The target is the type VI secretion system amidase effector protein 4 from Pseudomonadota.

Target sequence: MAAALRSSWGTRDFGWSGTGSAPKAASGVQGIICFMNIPGFGGQGHIDLWDKDHAIGSAYWNAGTIWLWRLS

Starting nanobody, numbered sequentially: QVQLVESGGGSVQPGGSLRLSCVVSGYTSSNIIIGWFRQVPGKGLEWVSGIRRSNGNAYYADSVKGRFTISQDNAKNTVYLQMNSLKPEDTAMYYCAAMFLNYGYRTLEVYWGKGTQVTVSS

Backbone model:
């Protein structure tokens, strides 16, 4: 049997409207970051890992909505 | 729906190596992160490592950096955790998890496997 247990990580720990740069409150956090309503993305968005002061992959600070969930 | 199957756990002596596998199926988006978590009895769940499936970018908790490597084989829908230089404190149940955003509910959805035991003892 390979069924996965579904759960929610809960409401995000942080949320912002994009202003063109990383919010100070994200500094030092290890977590999952989501960028939504990115200009030109057609509504999909981008999820990445956030490592204290940078996204491991890509960051889109012009996104309309940015969410962060703390992992640790 | 989403299914995750872990394998590769076992018992080793300190300094040994193990390779965990996580076969993931049932998702349709590349906008997903696969992570490894571990739990020691009497302690909370600890994040270990993660990989963004679309580009293979990897991330590690400080406690495992330099010893563990996460990787993927997209053709096999498999994520691996190579664990080297194992220590007794790495003893735990290791879980693979698939994480993605549910835009409608504004939540981070997590699907868990059943876990695979890693035991490091001297």
């Amino acid at each position: 049997m390979a069924a996965a247990l579904r759960s929610s990580w809960g409401t995000r720990d942080f949320g912002w409207s994009g202003t063109g740069s990383a919010p100070k409150a994200a500094s030092g956090v290890q977590g999952i970051i989501c960028f939504m309503n990115i200009p030109g993305f057609g509504g999909q968005g981008h999820i990445d890992l956030w490592d204290k002061d940078h996204a491991i992959g890509s960051a889109y600070w012009n996104a309309g909505t940015i969410w962060l969930w703390r992992l640790s | 729906q989403v299914q995750l199957v872990e394998s590769g756990g076992g018992s080793v002596q300190p300094g040994g190596s193990l390779r965990l596998s996580c076969v993931v199926s049932g998702y349709t988006s590349s906008n997903i992160i696969i992570g490894w978590f571990r739990q020691v009895p009497g302690k909370g769940l600890e994040w270990v490592s993660g990989i963004r499936r679309s580009n293979g970018n990897a991330y590690y908790a400080d406690s495992v950096k330099g010893r563990f490597t996460i990787s993927q084989d997209n053709a096999k829908n498999t994520v691996y955790l190579q664990m080297n230089s194992l220590k007794p404190e790495d003893t735990a149940m290791y879980y693979c998890a698939a994480m993605f955003l549910n835009y409608g509910y504004r939540t981070l959805e997590v699907y868990w496997g059943k876990g695979t035991q890693v035991t490091v003892s001297s």

All structures and binding effects described here are predicted by computation rather than measured.

The first mutant is Ile33Leu+Tyr111Gln. In the starting nanobody, CDR1 Ile33 rests against target Ile32, Ile47, Asp48 and Leu49, and CDR3 Tyr111 against target Arg6. Predicted binding is essentially unchanged, so the starting design remains the incumbent. The mutant cannot be placed reliably, leaving its contacts unknown.

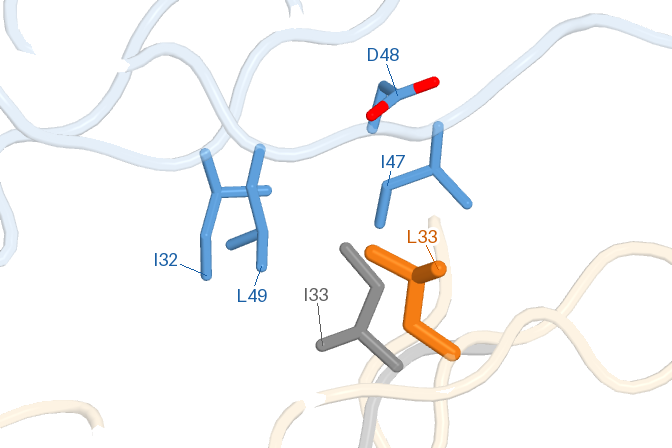
Ile33Leu beside target Ile32, Ile47, Asp48 and Leu49, with the old side chain gray, the new one orange and target residues blue. Only one of the repeated predictions is pictured each time, with dashes for its possible hydrogen bonds; the text goes by what most predictions agree on, which may be fewer bonds.

Phe100Tyr+Arg106Gly alters CDR3, where Phe100 grazes target Ile47 and Arg106 lies against target Trp67, near target Arg12. Predicted affinity rises sharply, and this mutant becomes the incumbent. Tyr100 makes no lasting contact, Gly106 only brushes the target, and binder Lys65 gains a salt bridge to target Asp51. Relief of repulsion between the arginines is a plausible cause, although neither mutation is tested alone.

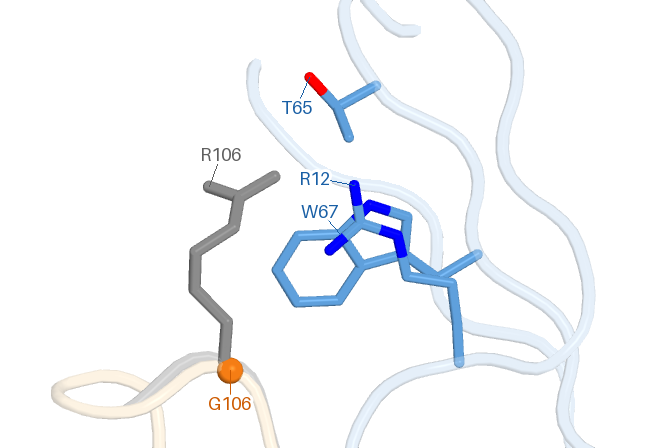
Arg106Gly with target Arg12, Thr65 and Trp67.

In Ile33Leu+Leu101Phe+Gly106Leu, the outgoing Ile33 has its original contacts, Leu101 touches target Cys34, Trp67 and Trp69, and Gly106 skims the surface. The mutant outperforms the incumbent in silico and replaces it. In a shifted pose, Phe101 adds target Met36, Leu106 settles on target Trp67, and Leu33 keeps only target Asp48 and Leu49. Binder Arg52 gains a salt bridge to that aspartate. The larger CDR3 side chains probably cover the hydrophobic strand surface more fully.

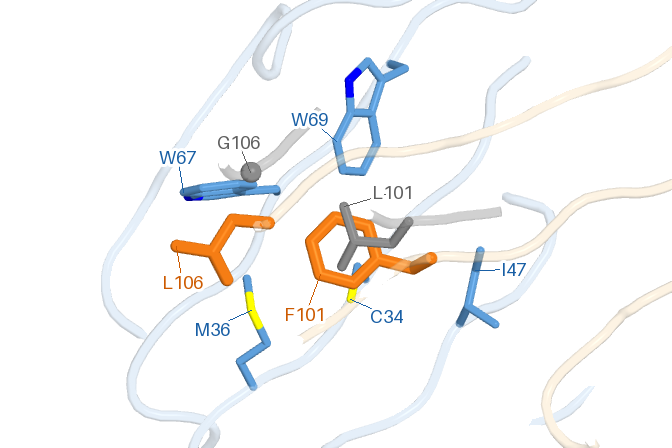
Leu101Phe+Gly106Leu with target Cys34, Met36, Trp67 and Trp69.

Asn31Phe+Tyr103Asp+Leu106Trp follows. Asn31 grazes target Ile47 and Leu106 meets target Trp67, while Tyr103 contacts target Cys34, Met36, Gln44 and Gly45 and hydrogen-bonds to the target's His46 backbone. Predicted binding is much weaker. No dependable pose emerges, but exchanging a well-packed ring for a small charged group at 103 is a likely cost.

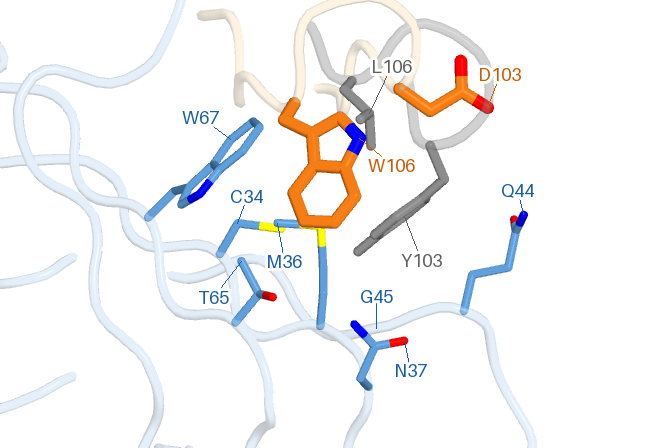
Tyr103Asp+Leu106Trp with target Cys34, Met36, Gln44 and Trp67.

Asn102Asp+Gly104Glu replaces CDR3 residues that have no stable partner on the target. It ranks far lower. Its placement is uncertain, and contacts do not explain the loss; added negative charge or the removal of a flexible glycine may disturb the loop.

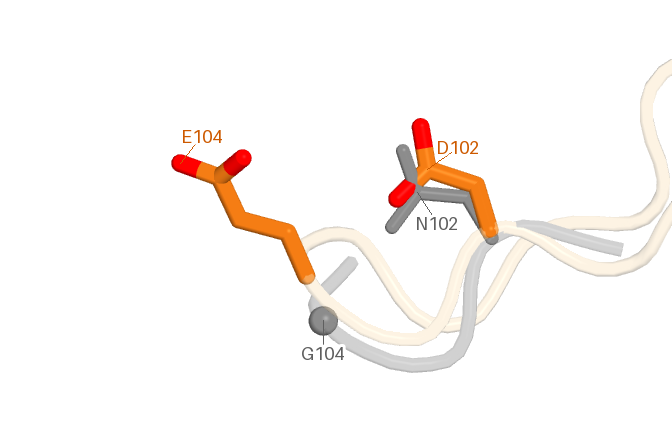
Asn102Asp+Gly104Glu, with no target residue close enough to draw.

Of the residues changed in Thr28Ile+Leu33Ile+Asn102Asp, only Leu33 steadily touches the target, at Asp48 and Leu49. The combination is computed to be unfavorable. Ile28 stays free, Ile33 reaches target Ile32, and Asp102 grazes target Arg6. The pose shifts and framework Leu45 and Trp47 lose some contacts, which may contribute, though others form.

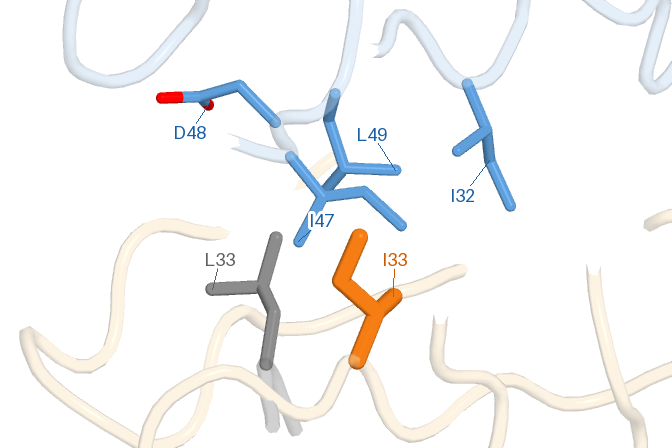
Leu33Ile with target Ile32, Ile47, Asp48 and Leu49.

Ser29Leu+Tyr103Phe changes a CDR1 serine without steady contacts and the tyrosine bonded to the backbone of target His46. Predicted affinity falls steeply. Leu29 finds no partner, and Phe103 keeps the ring's packing but lacks the hydrogen bond. The missing hydroxyl, an effect of Leu29 on CDR1 shape and an accompanying pose shift cannot be separated here.

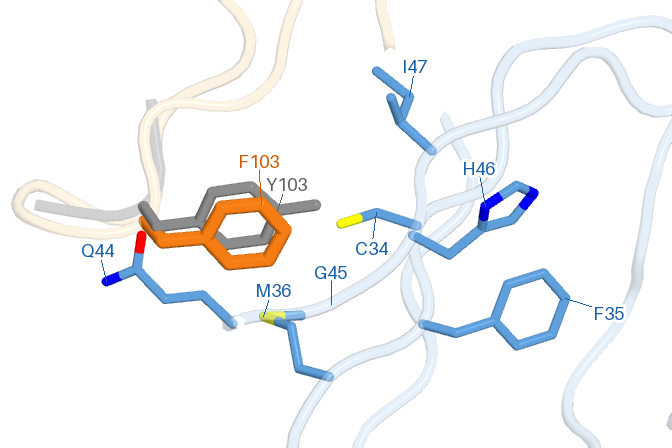
Tyr103Phe with target Cys34, Met36, Gln44, Gly45 and His46.

In Ala58Ser+Tyr100Trp, the CDR2 alanine has no regular contact and the tyrosine only brushes target Ile47. The mutant ranks about level with the incumbent, which is kept. Ser58 and Trp100 behave like their predecessors, as might be expected at peripheral positions.

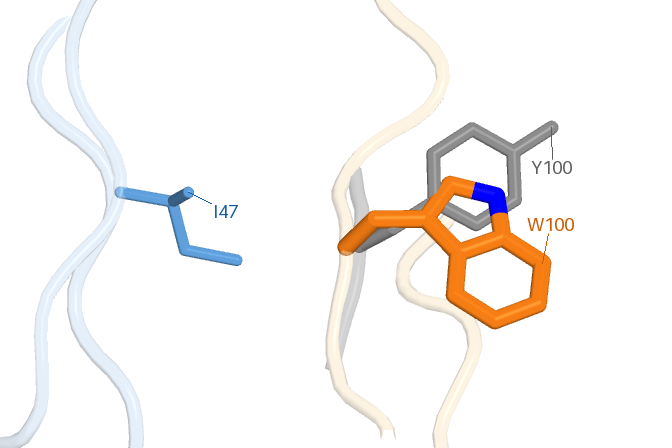
Tyr100Trp with target Ile47.

Asn55Gly+Asn102Asp replaces asparagines in CDR2 and CDR3, neither consistently touching the target. It underperforms in silico. The new residues also lack partners, yet the pose moves and binder Leu45 leaves target Leu5, suggesting an indirect effect.

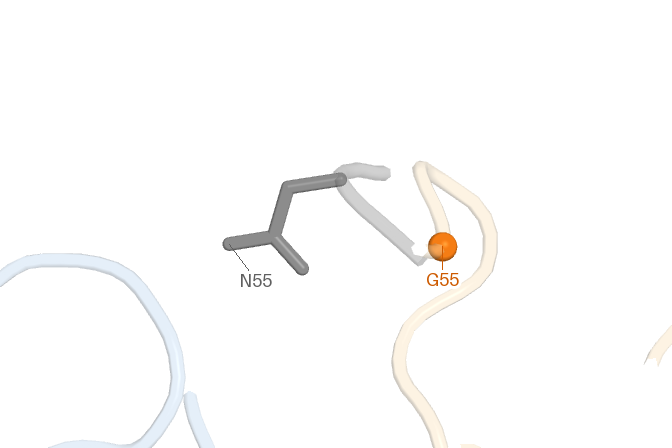
Asn55Gly, with the old binder laid onto the new pose and no target residue close enough to draw.

Phe101Leu+Gly104Glu+Leu106Arg changes the ring lying on target Cys34, Met36, Trp67 and Trp69, the unengaged glycine, and the leucine on target Trp67. Predicted binding is far weaker. No reliable pose is found, but reduced packing at 101 and renewed repulsion from target Arg12 are plausible, as is loop strain from Glu104.

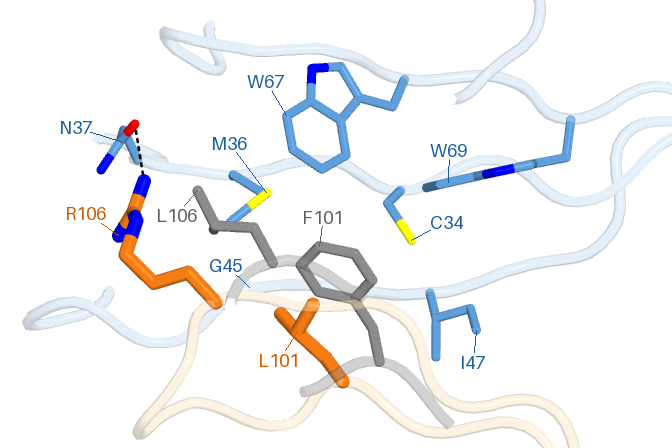
Phe101Leu+Leu106Arg with target Cys34, Met36, Trp67 and Trp69.

Phe101Leu+Val110Leu removes the same ring and enlarges the CDR3 valine that sits on target Trp9. The pair is computed to be strongly unfavorable. The complex cannot be modelled with confidence; leucine may underfill the first site or crowd the second.

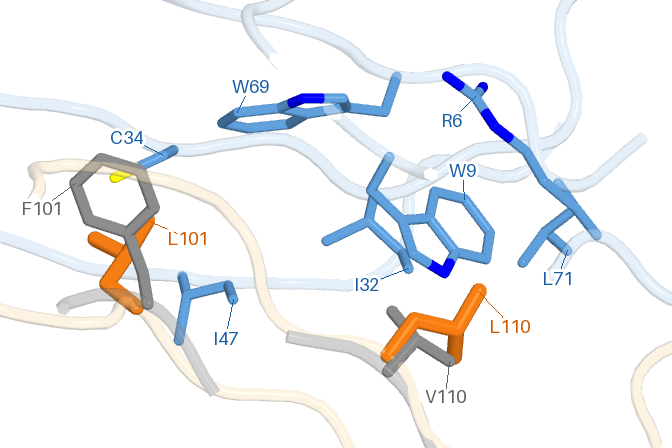
Phe101Leu+Val110Leu with target Trp9, Ile32, Cys34 and Trp69.

Phe101Tyr+Tyr103Arg alters both rings that share target Cys34 and Met36. This mutant ranks far below the incumbent. Its contacts are unresolved, but a hydroxyl and a charged group would presumably be costly to bury against this largely nonpolar patch.

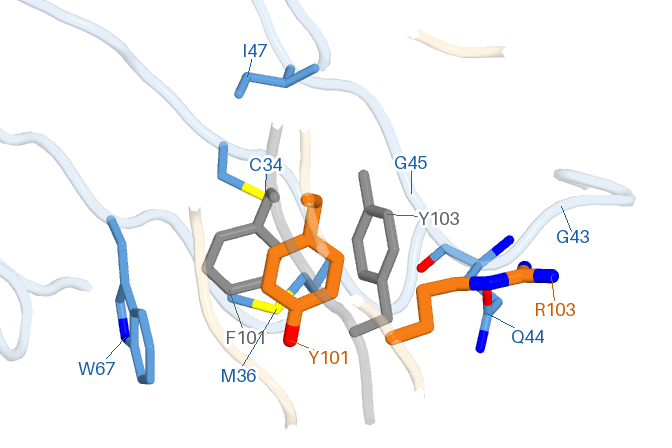
Phe101Tyr+Tyr103Arg with target Cys34, Met36, Gln44 and Trp67.

Tyr59Arg+Leu108Val affects CDR2 Tyr59, on target Ile56 and Gly57, and CDR3 Leu108, among target Trp9, Ile32 and Trp69. Predicted affinity falls markedly. No trustworthy pose results, and either mutation could sacrifice hydrophobic packing.

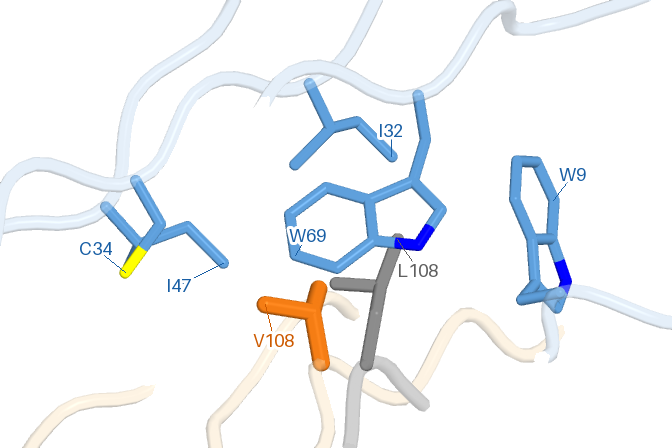
Leu108Val with target Trp9, Ile32 and Trp69.

In Tyr100Trp+Asn102Asp+Tyr103Phe, the outgoing Tyr100 skims target Ile47, Asn102 is unengaged, and Tyr103 bonds to the target's His46 backbone. The mutant underperforms heavily in silico. Its pose is uncertain. Asp102 is a suspect because every mutant carrying it ranks lower, though always alongside other mutations.

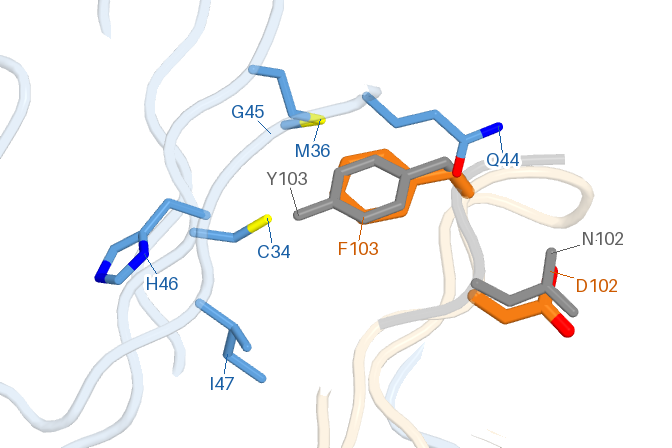
Asn102Asp+Tyr103Phe with target Cys34, Met36, Gln44 and His46.

Tyr100Met+Val110Met replaces the CDR3 tyrosine that brushes target Ile47 and the valine resting on target Trp9. Predicted affinity falls sharply. Met100 still only skims target Ile47, while Met110 lies against target Trp9 and Ile32 and forms a backbone hydrogen bond with target Ser7. The pose shifts, pairing binder Glu109 with target Arg6 but bringing binder Asp62 near the like-charged target Asp51. Framework Leu45 and Tyr95 leave target Leu5, and Tyr103 leaves target Cys34. The longer side chain at 110 may displace the nanobody at a cost that its new contacts do not repay.

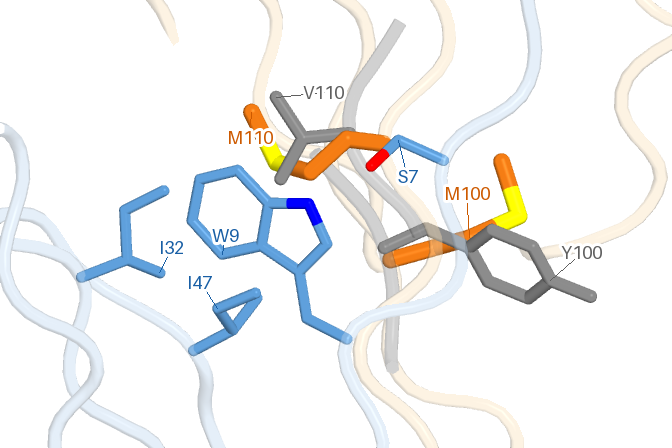
Tyr100Met+Val110Met with target Ser7, Trp9, Ile32 and Ile47.

Tyr100Trp+Tyr103Phe+Glu109His changes the tyrosine beside target Ile47, the tyrosine bonded to the backbone of target His46, and a CDR3 glutamate with no steady contact. Predicted binding is stronger, making this mutant the incumbent. Trp100 still only grazes target Ile47, His109 has no stable partner, and Phe103 nestles against target Cys34, Met36, Gln44, Gly45 and His46. The hydrogen bond at 103 thus appears dispensable in this setting. The advantage over Tyr100Trp+Asn102Asp+Tyr103Phe presumably comes from keeping Asn102, introducing His109, or both. Contacts do not explain it, but a less negative CDR3 may help.

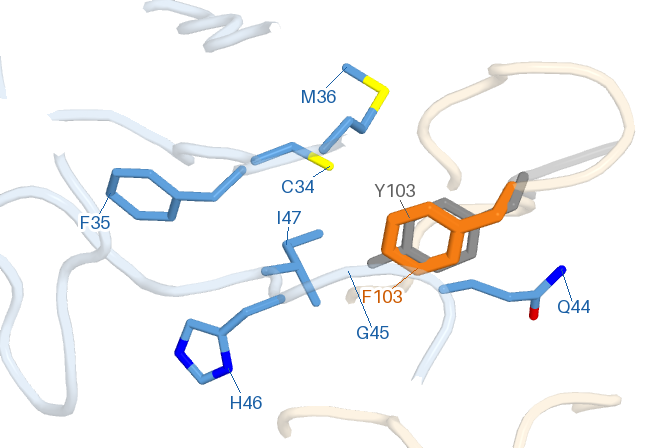
Tyr103Phe with target Cys34, Met36, Gln44, Gly45 and His46.

This incumbent, Ile33Leu+Phe100Trp+Leu101Phe+Tyr103Phe+Arg106Leu+Glu109His relative to the start, is the best design overall. It ranks far higher than the starting nanobody, and its interface is predicted with confidence.

Final sequence: QVQLVESGGGSVQPGGSLRLSCVVSGYTSSNILIGWFRQVPGKGLEWVSGIRRSNGNAYYADSVKGRFTISQDNAKNTVYLQMNSLKPEDTAMYYCAAMWFNFGYLTLHVYWGKGTQVTVSS

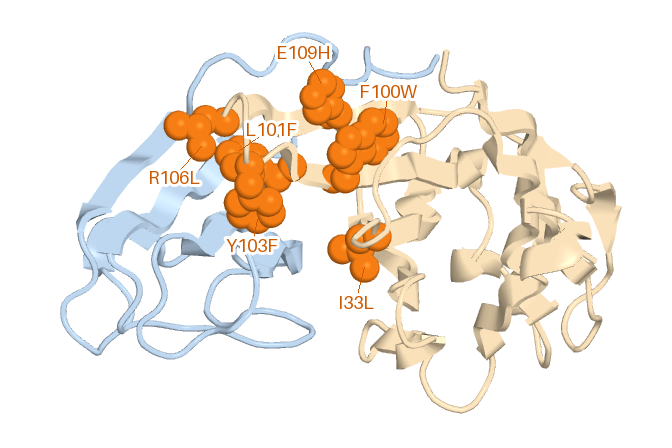
The final complex, with the target pale blue, the binder pale orange and side chains that differ from the start as orange spheres.

The predictions favor a hydrophobic CDR3 spread across the target's strands and neighboring loops. Phe101 and an aromatic ring at 103 cover target Cys34 and Met36, Leu106 meets target Trp67, Met99 and Leu108 meet target Ile32, and Leu108 and Val110 share target Trp9. Outside CDR3, Leu33 lies on target Asp48 and Leu49, Arg52 supplies a positive charge for target Asp48, and Tyr59 covers target Ile56 and Gly57. The framework adds nonpolar surface, with Phe37 and Trp47 on target Leu49, and Leu45, Tyr95 and Trp112 on target Leu5. Peripheral position 100 accepts Tyr or Trp.

The predictions disfavor arginine at 106 near target Arg12, acidic residues at 102 and 104, and either charge at 103. Mutants with a smaller or more polar residue at 101, Arg59 with Val108, or a larger residue at 110 also rank lower. Each of these preferences is inferred from mutations made in combination.